# Antibody replacements against a Caenorhabditis Skp1-related protein

The starting antibody Fv covered a mainly helical surface of a Skp1-related protein from Caenorhabditis. Charged side chains lay there among hydrophobic ones, with a short strand at one edge. All structures and outcomes described here were computed, and none was measured.

Target sequence, possibly a single domain: MNTTYAAQADDRHTNYIIQTLNGDQFKVTFKILGQSITFANAISKNHSESTPIRVPQIDTPTMEKVLEWCSRHKDDAPYNMNRKNKRPLVLPRWDKAFFDDMSSQQLFDVLSAVTHLKIPKLMDYMCKIIGTFASKKTSEDLKLLFEDNEGAGPASDQPGPSTA

Starting Fv: VH: QVQLQQWGAGLLKPSETLSLTCAVYGVSFSSRFWYWIRQPPGKGLEWIGEIRKSGSTNYNPSLKSRVTISVDTSKNQFSLKLSSVTAADTAVYYCARDPFTLDYSSTDYGAIWGQGTMVTVSS VL: DIQMTQSPSSLSASVGDRVTITCRASQSVERELNWYQQKPGKAPKLLIYAASSLQSGVPSRFSGSGSGTDFTLTISSLQPEDFATYYCQQDFSDYLTFGQGTKLEIK

Computed backbone of the complex, before any changes:
């Protein structure tokens, strides 16, 4: 109850250094990093601005995706983690495209990173996207069941070419 | 340093296909939106459509039947084809990038626009 | 399609005046609203993104406000170089749309 971020207005623009598995470093404002409970906690424990916060669990490409999302959402209203309402989560155009352009491997890597970094809104968005993929696949399976007229069925369940 | 350069034929006859190319310098085709936008003389801006690095597109519904936007990531370029042109397609055509800015990157400049290409459709 | 309506279509003002241009969306675009400035013969230049965020290099006399359907671009003290046409543009939906433009003339 008595824990507060010192100098909240100034802290939002304070830069911190994070370091990935690959050793790459990013200089990032608290406004962006504070969306991660893990980063917020590390910073609140008197972390020096000049000392990198090391994140050996996350490689550079994955961290770039996470930071891109957090940059896009840095001006969002505070996220209510205590959501009990029945309102459906509707993803904006940018967020749909952001996830749609990931390969399955990238999506998995980002999900693992978000789980480690504890970014509640991004986690909820990813759960929504994963649920949508599952529902879509079930519908296609039902179509195949009712349209099974030939032994060499179409490759309707094949994923598209991966973006490597 | 960061810029979009565009080229293509500026004079067409009715029924021909407009073809424009936009080259991207100083930044990569990350997960950004790349636009084609046009402006008829003396009129406002009209979004034609967009493409992402993945090749995924969205088109203005009023133009969708005639528009193809494609990307060549190896050349860092994207292109516009507009088929069956008429005098109503006379406009300045721009390529552009969405306004999103990455606060942690010094190489992200937000919205970037090409210089524009005047396309005239005449008989 | 989300239609964007700007008001006024044109205006004249003097150097030093406070100028306000409004933009109304036919349905909510949340905060996904951008403002562009276009001078004759040139490509548009981004001023404001995400309703109120000032693009780097844009003078602080420009500001944006609003959310949902009603948005405002304000120039707090008009300068001679602010003669231009101004466009709002939503990027909330899959089909991006511009307002019709507001031509600002300096007296």
């Amino acid at each position: 109850m008595n824990t507060t971020y010192a100098a909240q207005a100034d802290d939002r623009h304070t830069n911190y250094i994070i370091q990935t598995l690959n050793g790459d470093q990013f200089k990032v404002t608290f406004k962006i990093l504070g969306q991660s409970i893990t980063f917020a906690n590390a910073i609140s424990k008197n972390h020096s601005e000049s000392t990198p916060i090391r994140v050996p669990q996350i490689d550079t490409p994955t961290m770039e995706k996470v930071l891109e999302w957090c940059s896009r959402h840095k001006d969002d209203a505070p996220y209510n983690m205590n959501r009990k309402n029945k309102r459906p989560l509707v993803l904006p155009r940018w967020d749909k495209a952001f996830f749609d352009d990931m390969s399955s491997q990238q999506l998995f890597d980002v999900l693992s990173a978000v789980t480690h970094l504890k970014i509640p809104k991004l986690m909820d968005y990813m759960c929504k996207i994963i649920g949508t993929f599952a529902s879509k696949k079930t519908s296609e399976d039902l179509k195949l069941l009712f349209e099974d007229n030939e032994g060499a069925g179409p490759a309707s369940d094949q994923p598209g070419p991966s973006t490597a | 340093q960061v810029q979009l350069q565009q080229w293509g034929a500026g004079l067409l006859k009715p029924s021909e296909t407009l073809s424009l190319t936009c080259a991207v310098y100083g930044v990569s085709f990350s997960s950004r939106f790349w636009y084609w936008i046009r402006q008829p003389p003396g009129k406002g801006l009209e979004w034609i459509g967009e493409i992402r690095k993945s090749g995924s597109t969205n088109y203005n519904p009023s133009l969708k039947s005639r528009v193809t936007i494609s990307v060549d990531t190896s050349k860092n370029q994207f292109s516009l084809k507009l088929s069956s042109v008429t005098a109503a397609d006379t406009a300045v055509y721009y390529c552009a990038r969405d306004p999103f800015t990455l606060d942690y990157s010094s190489t992200d400049y937000g919205a970037i626009w090409g210089q524009g290409t005047m396309v005239t459709v005449s008989s | 399609d989300i239609q964007m309506t700007q008001s006024p279509s044109s205006l004249s003002a003097s150097v030093g005046d406070r100028v306000t241009i409004t933009c109304r969306a036919s349905q909510s675009v949340e905060r996904e609203l951008n403002w562009y400035q276009q001078k004759p013969g040139k490509a548009p230049k981004l001023l404001i993104y995400a309703a109120s965020s000032l693009q780097s290099g844009v003078p602080s006399r420009f500001s944006g406000s609003g959310s949902g359907t009603d948005f405002t671009l304000t120039i707090s003290s008009l300068q001679p170089e602010d003669f231009a046409t101004y466009y709002c543009q939503q990027d909330f939906s899959d089909y991006l749309t511009f307002g019709q433009g507001t031509k600002l003339e300096i007296k």

HC and LC denote the binder's heavy and light chains, numbered sequentially rather than by an antibody convention. At the start, HC F33 lay against target R93, W94 and A97, while HC Y104 rested on target F26, V28 and L67. Salt bridges joined HC E50 to target R93, HC R52 to target D101, HC D103 to target K74, and LC E32 to target R72. Each design was compared with its parent, the best design up to that point.

## Design 1: HC Y104->I + LC R31->H + LC L96->H

These three replacements made binding far less likely, by the model. In CDR-H3, isoleucine kept only target L67 from the tyrosine's hydrophobic patch, losing F26 and V28. LC H31 gained packing against target D76 and LC H96 a hydrogen bond to target R93, but HC S54 and L102 lost contacts. The smaller side chain at HC 104 was a plausible cause, though it was not isolated. The starting Fv remained the parent.

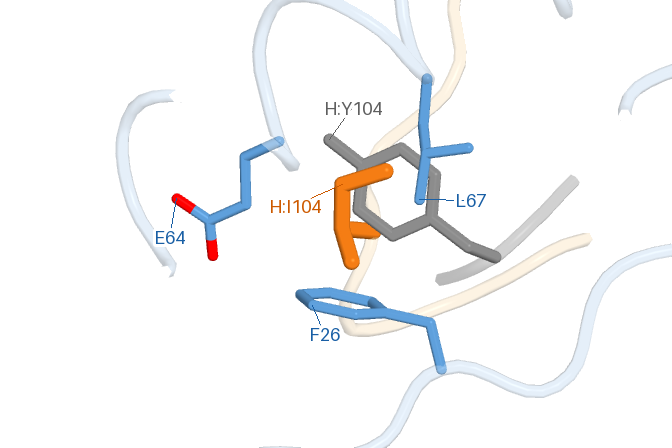
HC Y104->I near target F26, E64 and L67, with the old binder laid onto the new pose; close-ups show old side chains in gray, new ones in orange and target residues in blue. Each close-up shows one of several predicted models, with close polar atoms joined by dashes; the discussion ignores those that don't recur across predictions.

## Design 2: HC Y104->F

Phenylalanine at HC 104 was predicted to be harmless. The ring stayed on target L67 and exchanged F26 and V28 for I32, suggesting that this hydrophobic patch did not need the hydroxyl. With no gain, the replacement was not kept.

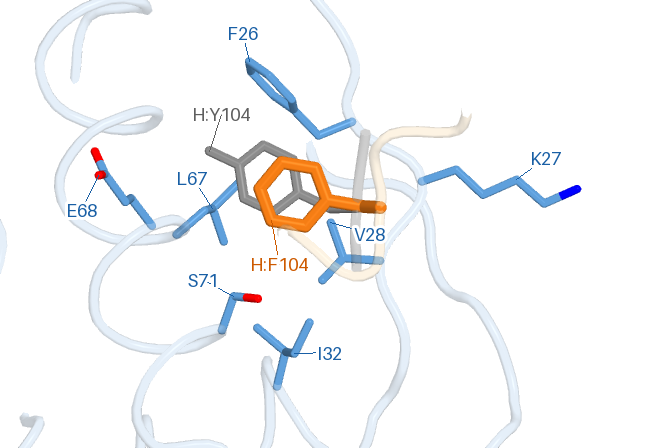
HC Y104->F among target F26, V28, I32 and L67.

## Design 3: HC S31->N + HC F33->L

The model rated this CDR-H1 pair very harmful. HC S31 had hydrogen-bonded to target K65 and E68, and HC F33 had covered target R93, W94 and A97. Leucine offers less flat surface than phenylalanine, but the new complex could not be placed reliably, so neither replacement could be singled out. Both were dropped.

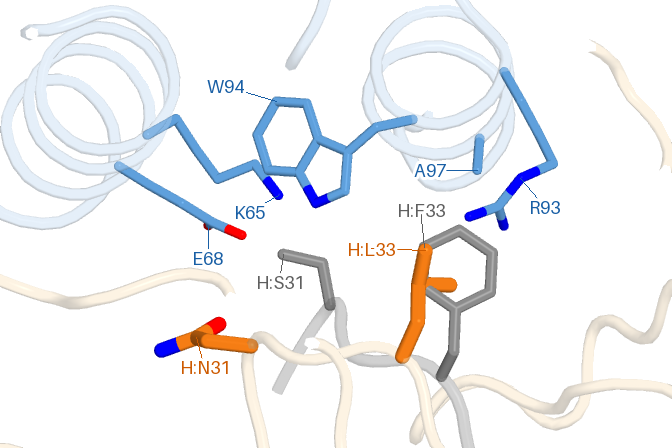
HC F33->L and HC S31->N with target K65, E68, R93, W94 and A97.

## Design 4: HC R32->L + LC S93->R

With these two replacements the Fv was more likely to bind, by the model. The CDR-H1 arginine had found no stable partner, whereas leucine settled against target W94, A97 and F98, a nonpolar patch suited to an uncharged side chain. In CDR-L3, LC R93 made a backbone hydrogen bond to target R93, which the serine had only grazed, and LC D91 lost its own.

The binder also shifted, and HC D98 formed a salt bridge with target R72. The leucine's packing was an appealing explanation, but the credit belonged to the pair. This design became the parent.

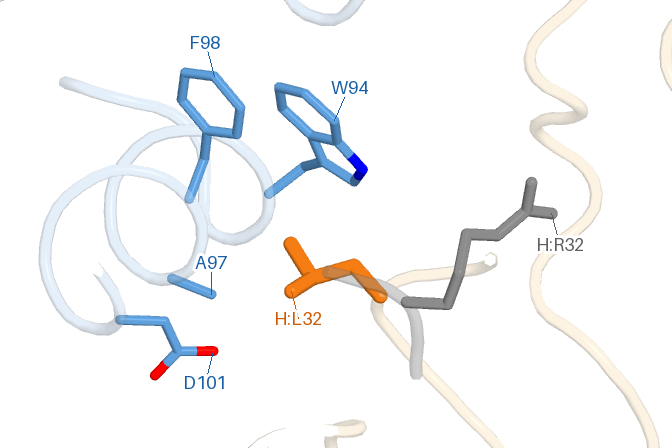
HC R32->L beside target W94, A97, F98 and D101.

## Design 5: HC F100->Y

Tyrosine here left predicted binding about unchanged. The CDR-H3 phenylalanine had touched target S71, R72 and W94, while the more polar ring kept only R72. The HC D98 salt bridge and a hydrogen bond from HC Y35 to target R93 disappeared. Perhaps in compensation, HC T101 and D103 made backbone hydrogen bonds to target S71, and HC L102 reached target W94. The parent was retained.

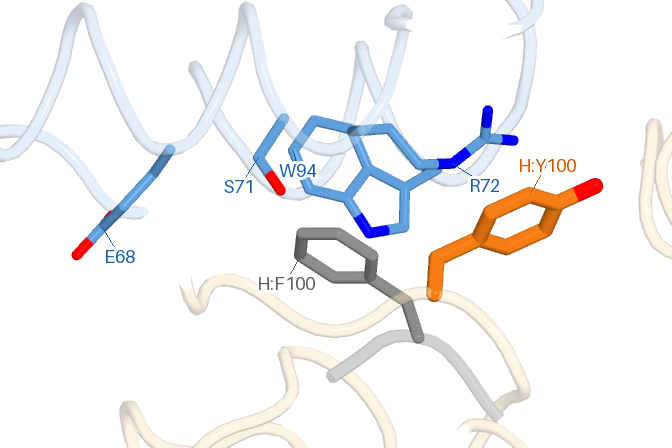
HC F100->Y near target E68, S71, R72 and W94.

## Design 6: HC S106->V + LC E30->Y + LC D91->N

Together these were predicted to be harmless. HC 106 and LC 30 stayed at the fringe, near target T29 and V90 respectively, where added hydrophobic surface had little to bury. LC N91 gained a hydrogen bond to target R93 as HC Y35 lost one. None of the three was carried forward.

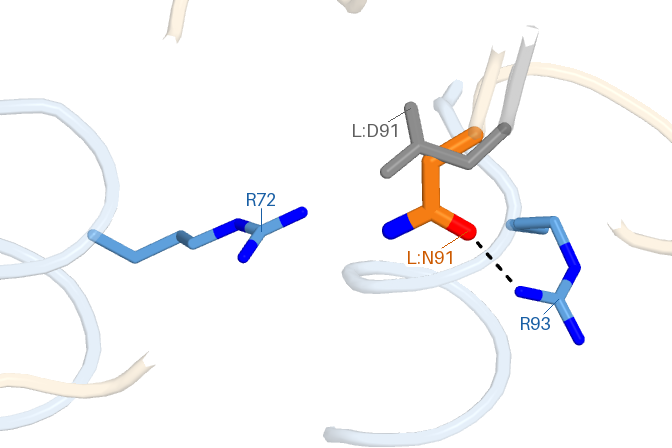
LC D91->N beside target R72 and R93.

## Design 7: HC Y104->F

On the current parent, this replacement made the Fv neither more nor less likely to bind, by the model. Phenylalanine preserved the packing on target F26, V28 and L67 and a main-chain hydrogen bond with target T29, and added target I32, E68 and S71. However, HC Y35 and LC L96 lost contacts with target R93. The wider footprint brought no net benefit, so tyrosine stayed.

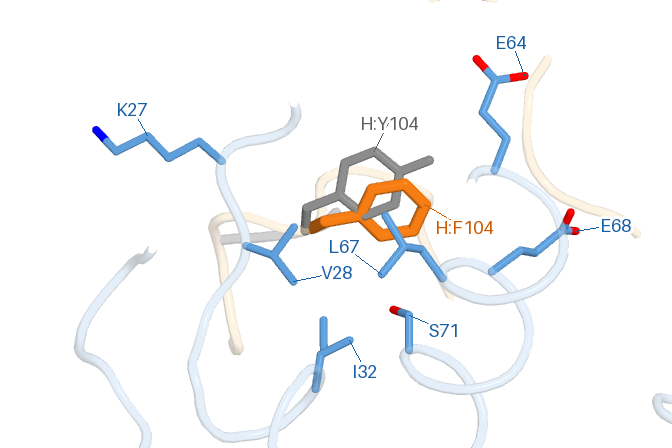
HC Y104->F among target V28, I32, L67, E68 and S71.

## Design 8: LC D91->G

Removing this CDR-L3 side chain was predicted to be harmless. The aspartate had only skirted target R72 and R93, so there was probably little to lose. Elsewhere, HC K53 gained a salt bridge with target E68, while LC E32 came near the like charge of target D95. The parent did not change.

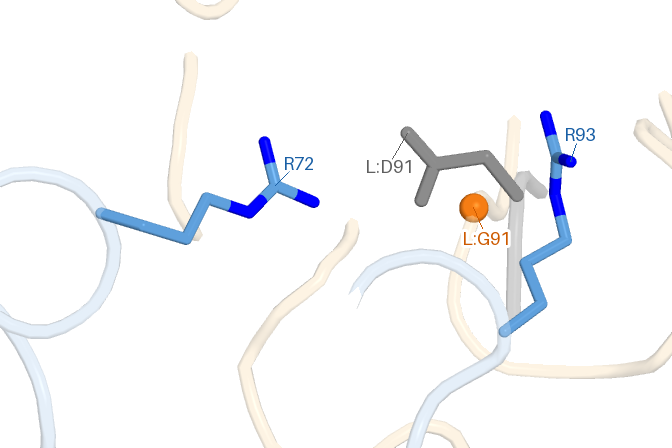
LC D91->G near target R72 and R93.

## Design 9: HC Y104->H + LC S53->N

The modelled likelihood of binding held steady with this pair. Histidine lost target F26 but kept V28, L67 and the main-chain bond with T29, and it hydrogen-bonded to target S71. A smaller, polar ring thus seemed able to fill much of the tyrosine's role. LC N53 in CDR-L2 moved into contact with target D75, while the HC D98 salt bridge was lost. Neither replacement was kept.

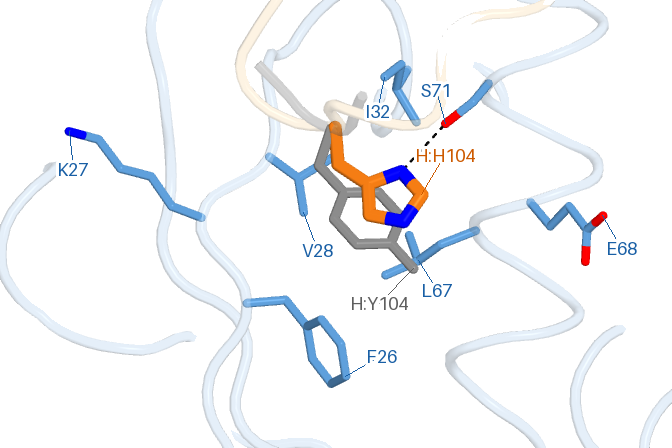
HC Y104->H with target F26, V28, L67 and S71.

## Design 10: HC L102->I

This CDR-H3 replacement was neutral in the prediction. Both isomers leaned on target E68, so the branching of the side chain apparently mattered little. HC T107 picked up a contact with target K31, but leucine was retained.

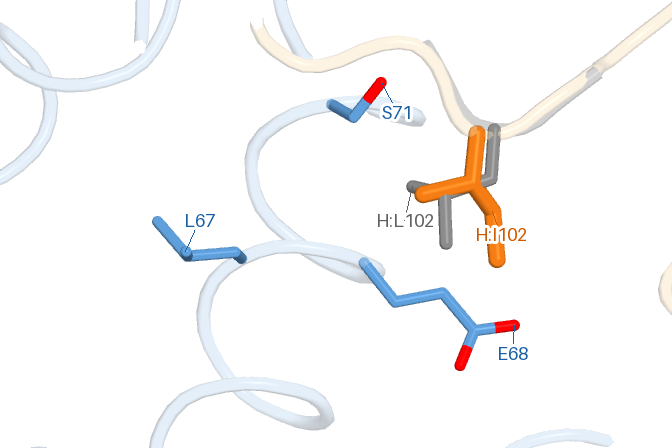
HC L102->I next to target L67, E68 and S71.

## Design 11: HC Y35->K

Lysine at HC 35 was predicted to be harmful. It put a positive charge beside target R93, where tyrosine had made a hydrogen bond. The HC D98 salt bridge and the packing of HC F100 on target S71 and W94 also went. Since design 5 had lost all these contacts without penalty, charge repulsion or removal of the ring was the likelier cause. The replacement was discarded.

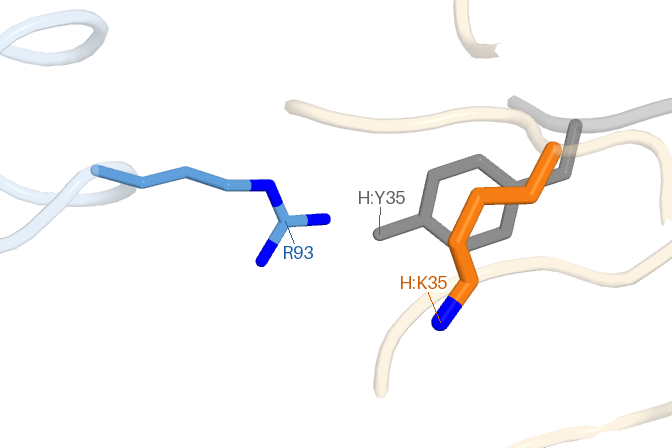
HC Y35->K beside target R93.

## Design 12: HC E50->Q + HC T101->D + HC S105->M

By the model, this combination was much less likely to bind. Glutamine removed the charge with which HC E50, in CDR-H2, had paired with target R93. HC T101 had only brushed target S71, and HC S105 target N15, K27 and T29. Losing the salt bridge may have mattered, but no dependable arrangement emerged to show the new contacts. The parent stood.

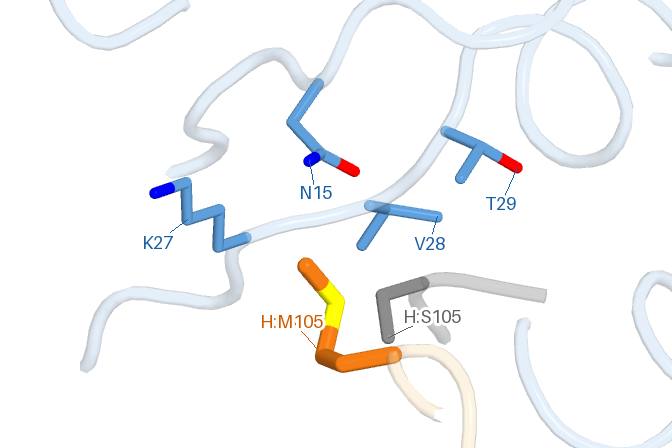
HC S105->M near target N15, K27, V28 and T29.

## Design 13: HC D98->N + HC D103->S

Replacing both CDR-H3 aspartates was predicted to be harmful. Neutral HC N98 gave up the salt bridge with target R72. HC S103, previously a marginal position, gained a backbone hydrogen bond to target S71, while HC F100 lost contact with that residue. The bridge had been dispensable in designs 5 and 9, so the contacts did not clearly explain the decline. The pair was dropped.

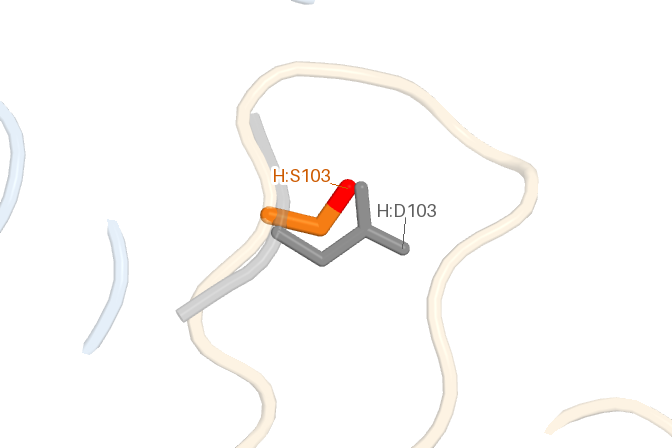
HC D103->S, with no target residue close enough to be drawn.

## Design 14: HC F33->Y + HC Y104->Q

Binding became far less likely with this pair, by the model. HC Y33 preserved the packing on target R93, W94 and A97 and added a hydrogen bond to the R93 backbone. Flexible, polar HC Q104 lost both the hydrophobic packing and the main-chain bond with target T29. That contrast pointed to the glutamine without proving it responsible. Neither replacement went forward.

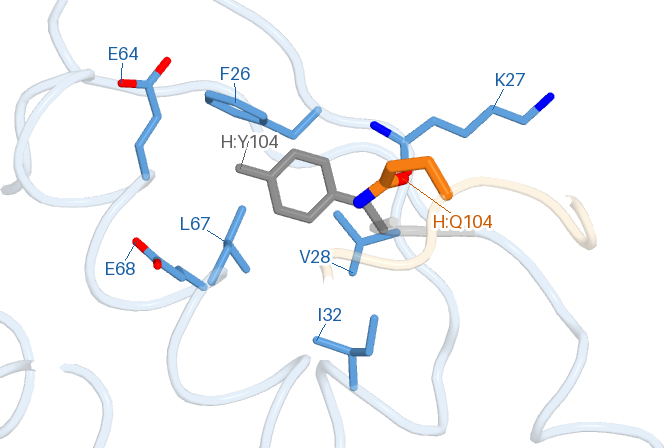
HC Y104->Q near target F26, V28, I32 and L67.

## Design 15: LC E32->Y

This single CDR-L1 replacement was predicted to be helpful. Glutamate had formed a salt bridge with target R72 and touched P92. Tyrosine kept the P92 contact and hydrogen-bonded to target H73 and D76. A ring with a hydroxyl tip probably suited this loop better than an acid, being able to donate a hydrogen bond to an aspartate that glutamate would repel.

Elsewhere, HC R52 paired with target D100, LC D91 paired with target R93, and LC D94 made a backbone hydrogen bond to that same arginine. The design became the parent.

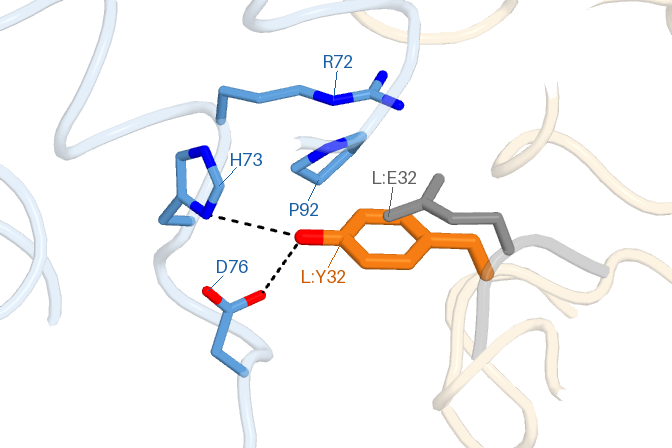
LC E32->Y among target R72, H73, D76 and P92.

## Design 16: HC L32->A + HC Y104->D + LC L96->M

The prediction for this trio was strongly harmful. Alanine was too short to hold target W94, A97 and F98. Aspartate left the patch around target L67 for a salt bridge with target K74, and methionine lost the leucine's packing on target R93. The binder shifted and shed backbone hydrogen bonds from CDR-L3. The combined loss of packing probably outweighed the new ion pair, and the parent was kept.

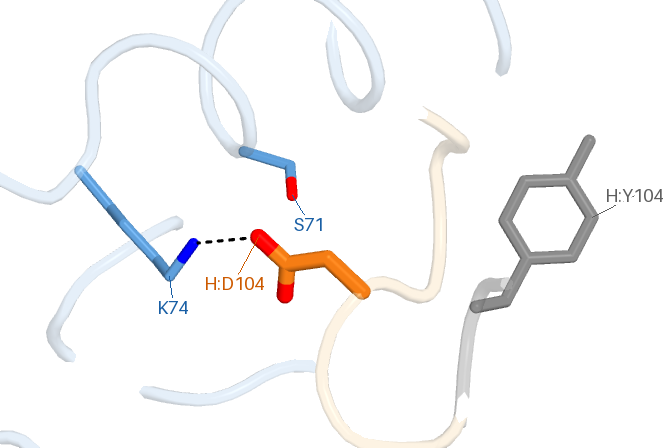
HC Y104->D near target S71 and K74, with the old binder laid onto the new pose.

## Design 17: HC D98->G + HC F100->Y + LC D91->P

These replacements made the Fv more likely to bind, by the model. Yet all three positions lost contact. HC 98, by then only marginally near target R72 and W94, had no stable partner as glycine. HC Y100 withdrew from target R72 and W94 and only grazed S71, while LC P91 gave up salt bridges with target R72 and R93.

The gains lay with their neighbors: HC P99 settled on target R72, and HC T101 packed against and hydrogen-bonded to target E68. Glycine's flexibility and proline's rigidity may have reshaped the loops. HC F100->Y alone had been neutral on an earlier parent, and no single replacement could be credited. All three were kept.

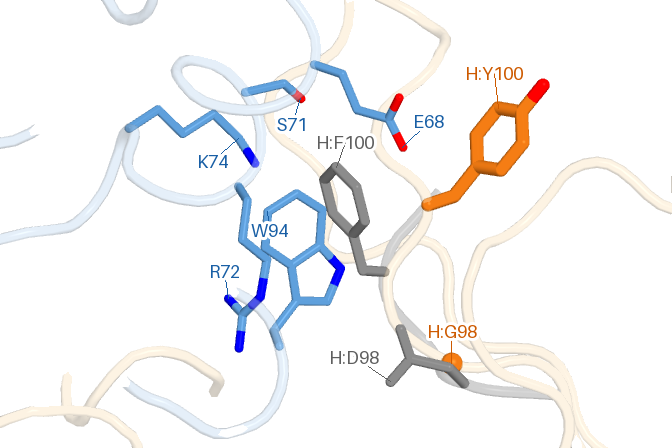
HC F100->Y and HC D98->G near target E68, S71, R72, K74 and W94.

## The final design

Design 17 was the best overall and, by the model, far more likely to bind than the starting Fv, with a confidently predicted interface. It carried HC R32->L + HC D98->G + HC F100->Y + LC E32->Y + LC D91->P + LC S93->R.

Final Fv: VH: QVQLQQWGAGLLKPSETLSLTCAVYGVSFSSLFWYWIRQPPGKGLEWIGEIRKSGSTNYNPSLKSRVTISVDTSKNQFSLKLSSVTAADTAVYYCARGPYTLDYSSTDYGAIWGQGTMVTVSS VL: DIQMTQSPSSLSASVGDRVTITCRASQSVERYLNWYQQKPGKAPKLLIYAASSLQSGVPSRFSGSGSGTDFTLTISSLQPEDFATYYCQQPFRDYLTFGQGTKLEIK

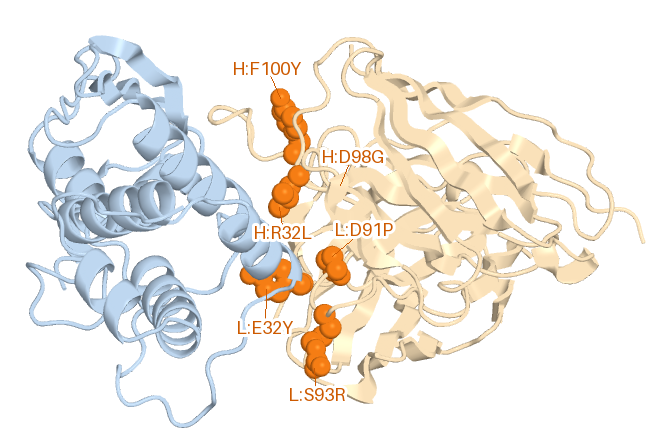
The whole final complex, with the target in pale blue, the binder in pale orange and side chains that differ from the start as orange spheres.

## What the predictions favored on this target

The predictions favored covering both hydrophobic patches. Leucine at HC 32 and phenylalanine at HC 33 served the one around target W94, A97 and F98. An aromatic ring at HC 104 served target F26, V28 and L67, alongside a main-chain bond with T29. Tyrosine, phenylalanine and histidine were all tolerated there, whereas isoleucine, glutamine and aspartate appeared only in much poorer combinations.

Target R93 was held by the acid of HC E50, the packing of HC F33 and LC L96, and the CDR-L3 backbone, while HC R52 paired with target D101. Tyrosine at LC 32, reaching target H73 and D76, was the only replacement predicted to help on its own. In the final model, HC P99, T101 and L102 covered the helix bearing target E68 and R72, with no acid needed at HC 98 or LC 91.

The predictions argued against lysine at HC 35, next to target R93, and against combinations that stripped hydrophobic packing or neutralized HC E50. Extra contacts alone often changed nothing, and both steps that gave up salt bridges to target R72 while improving the predicted binding brought other hydrogen bonds or packing in exchange.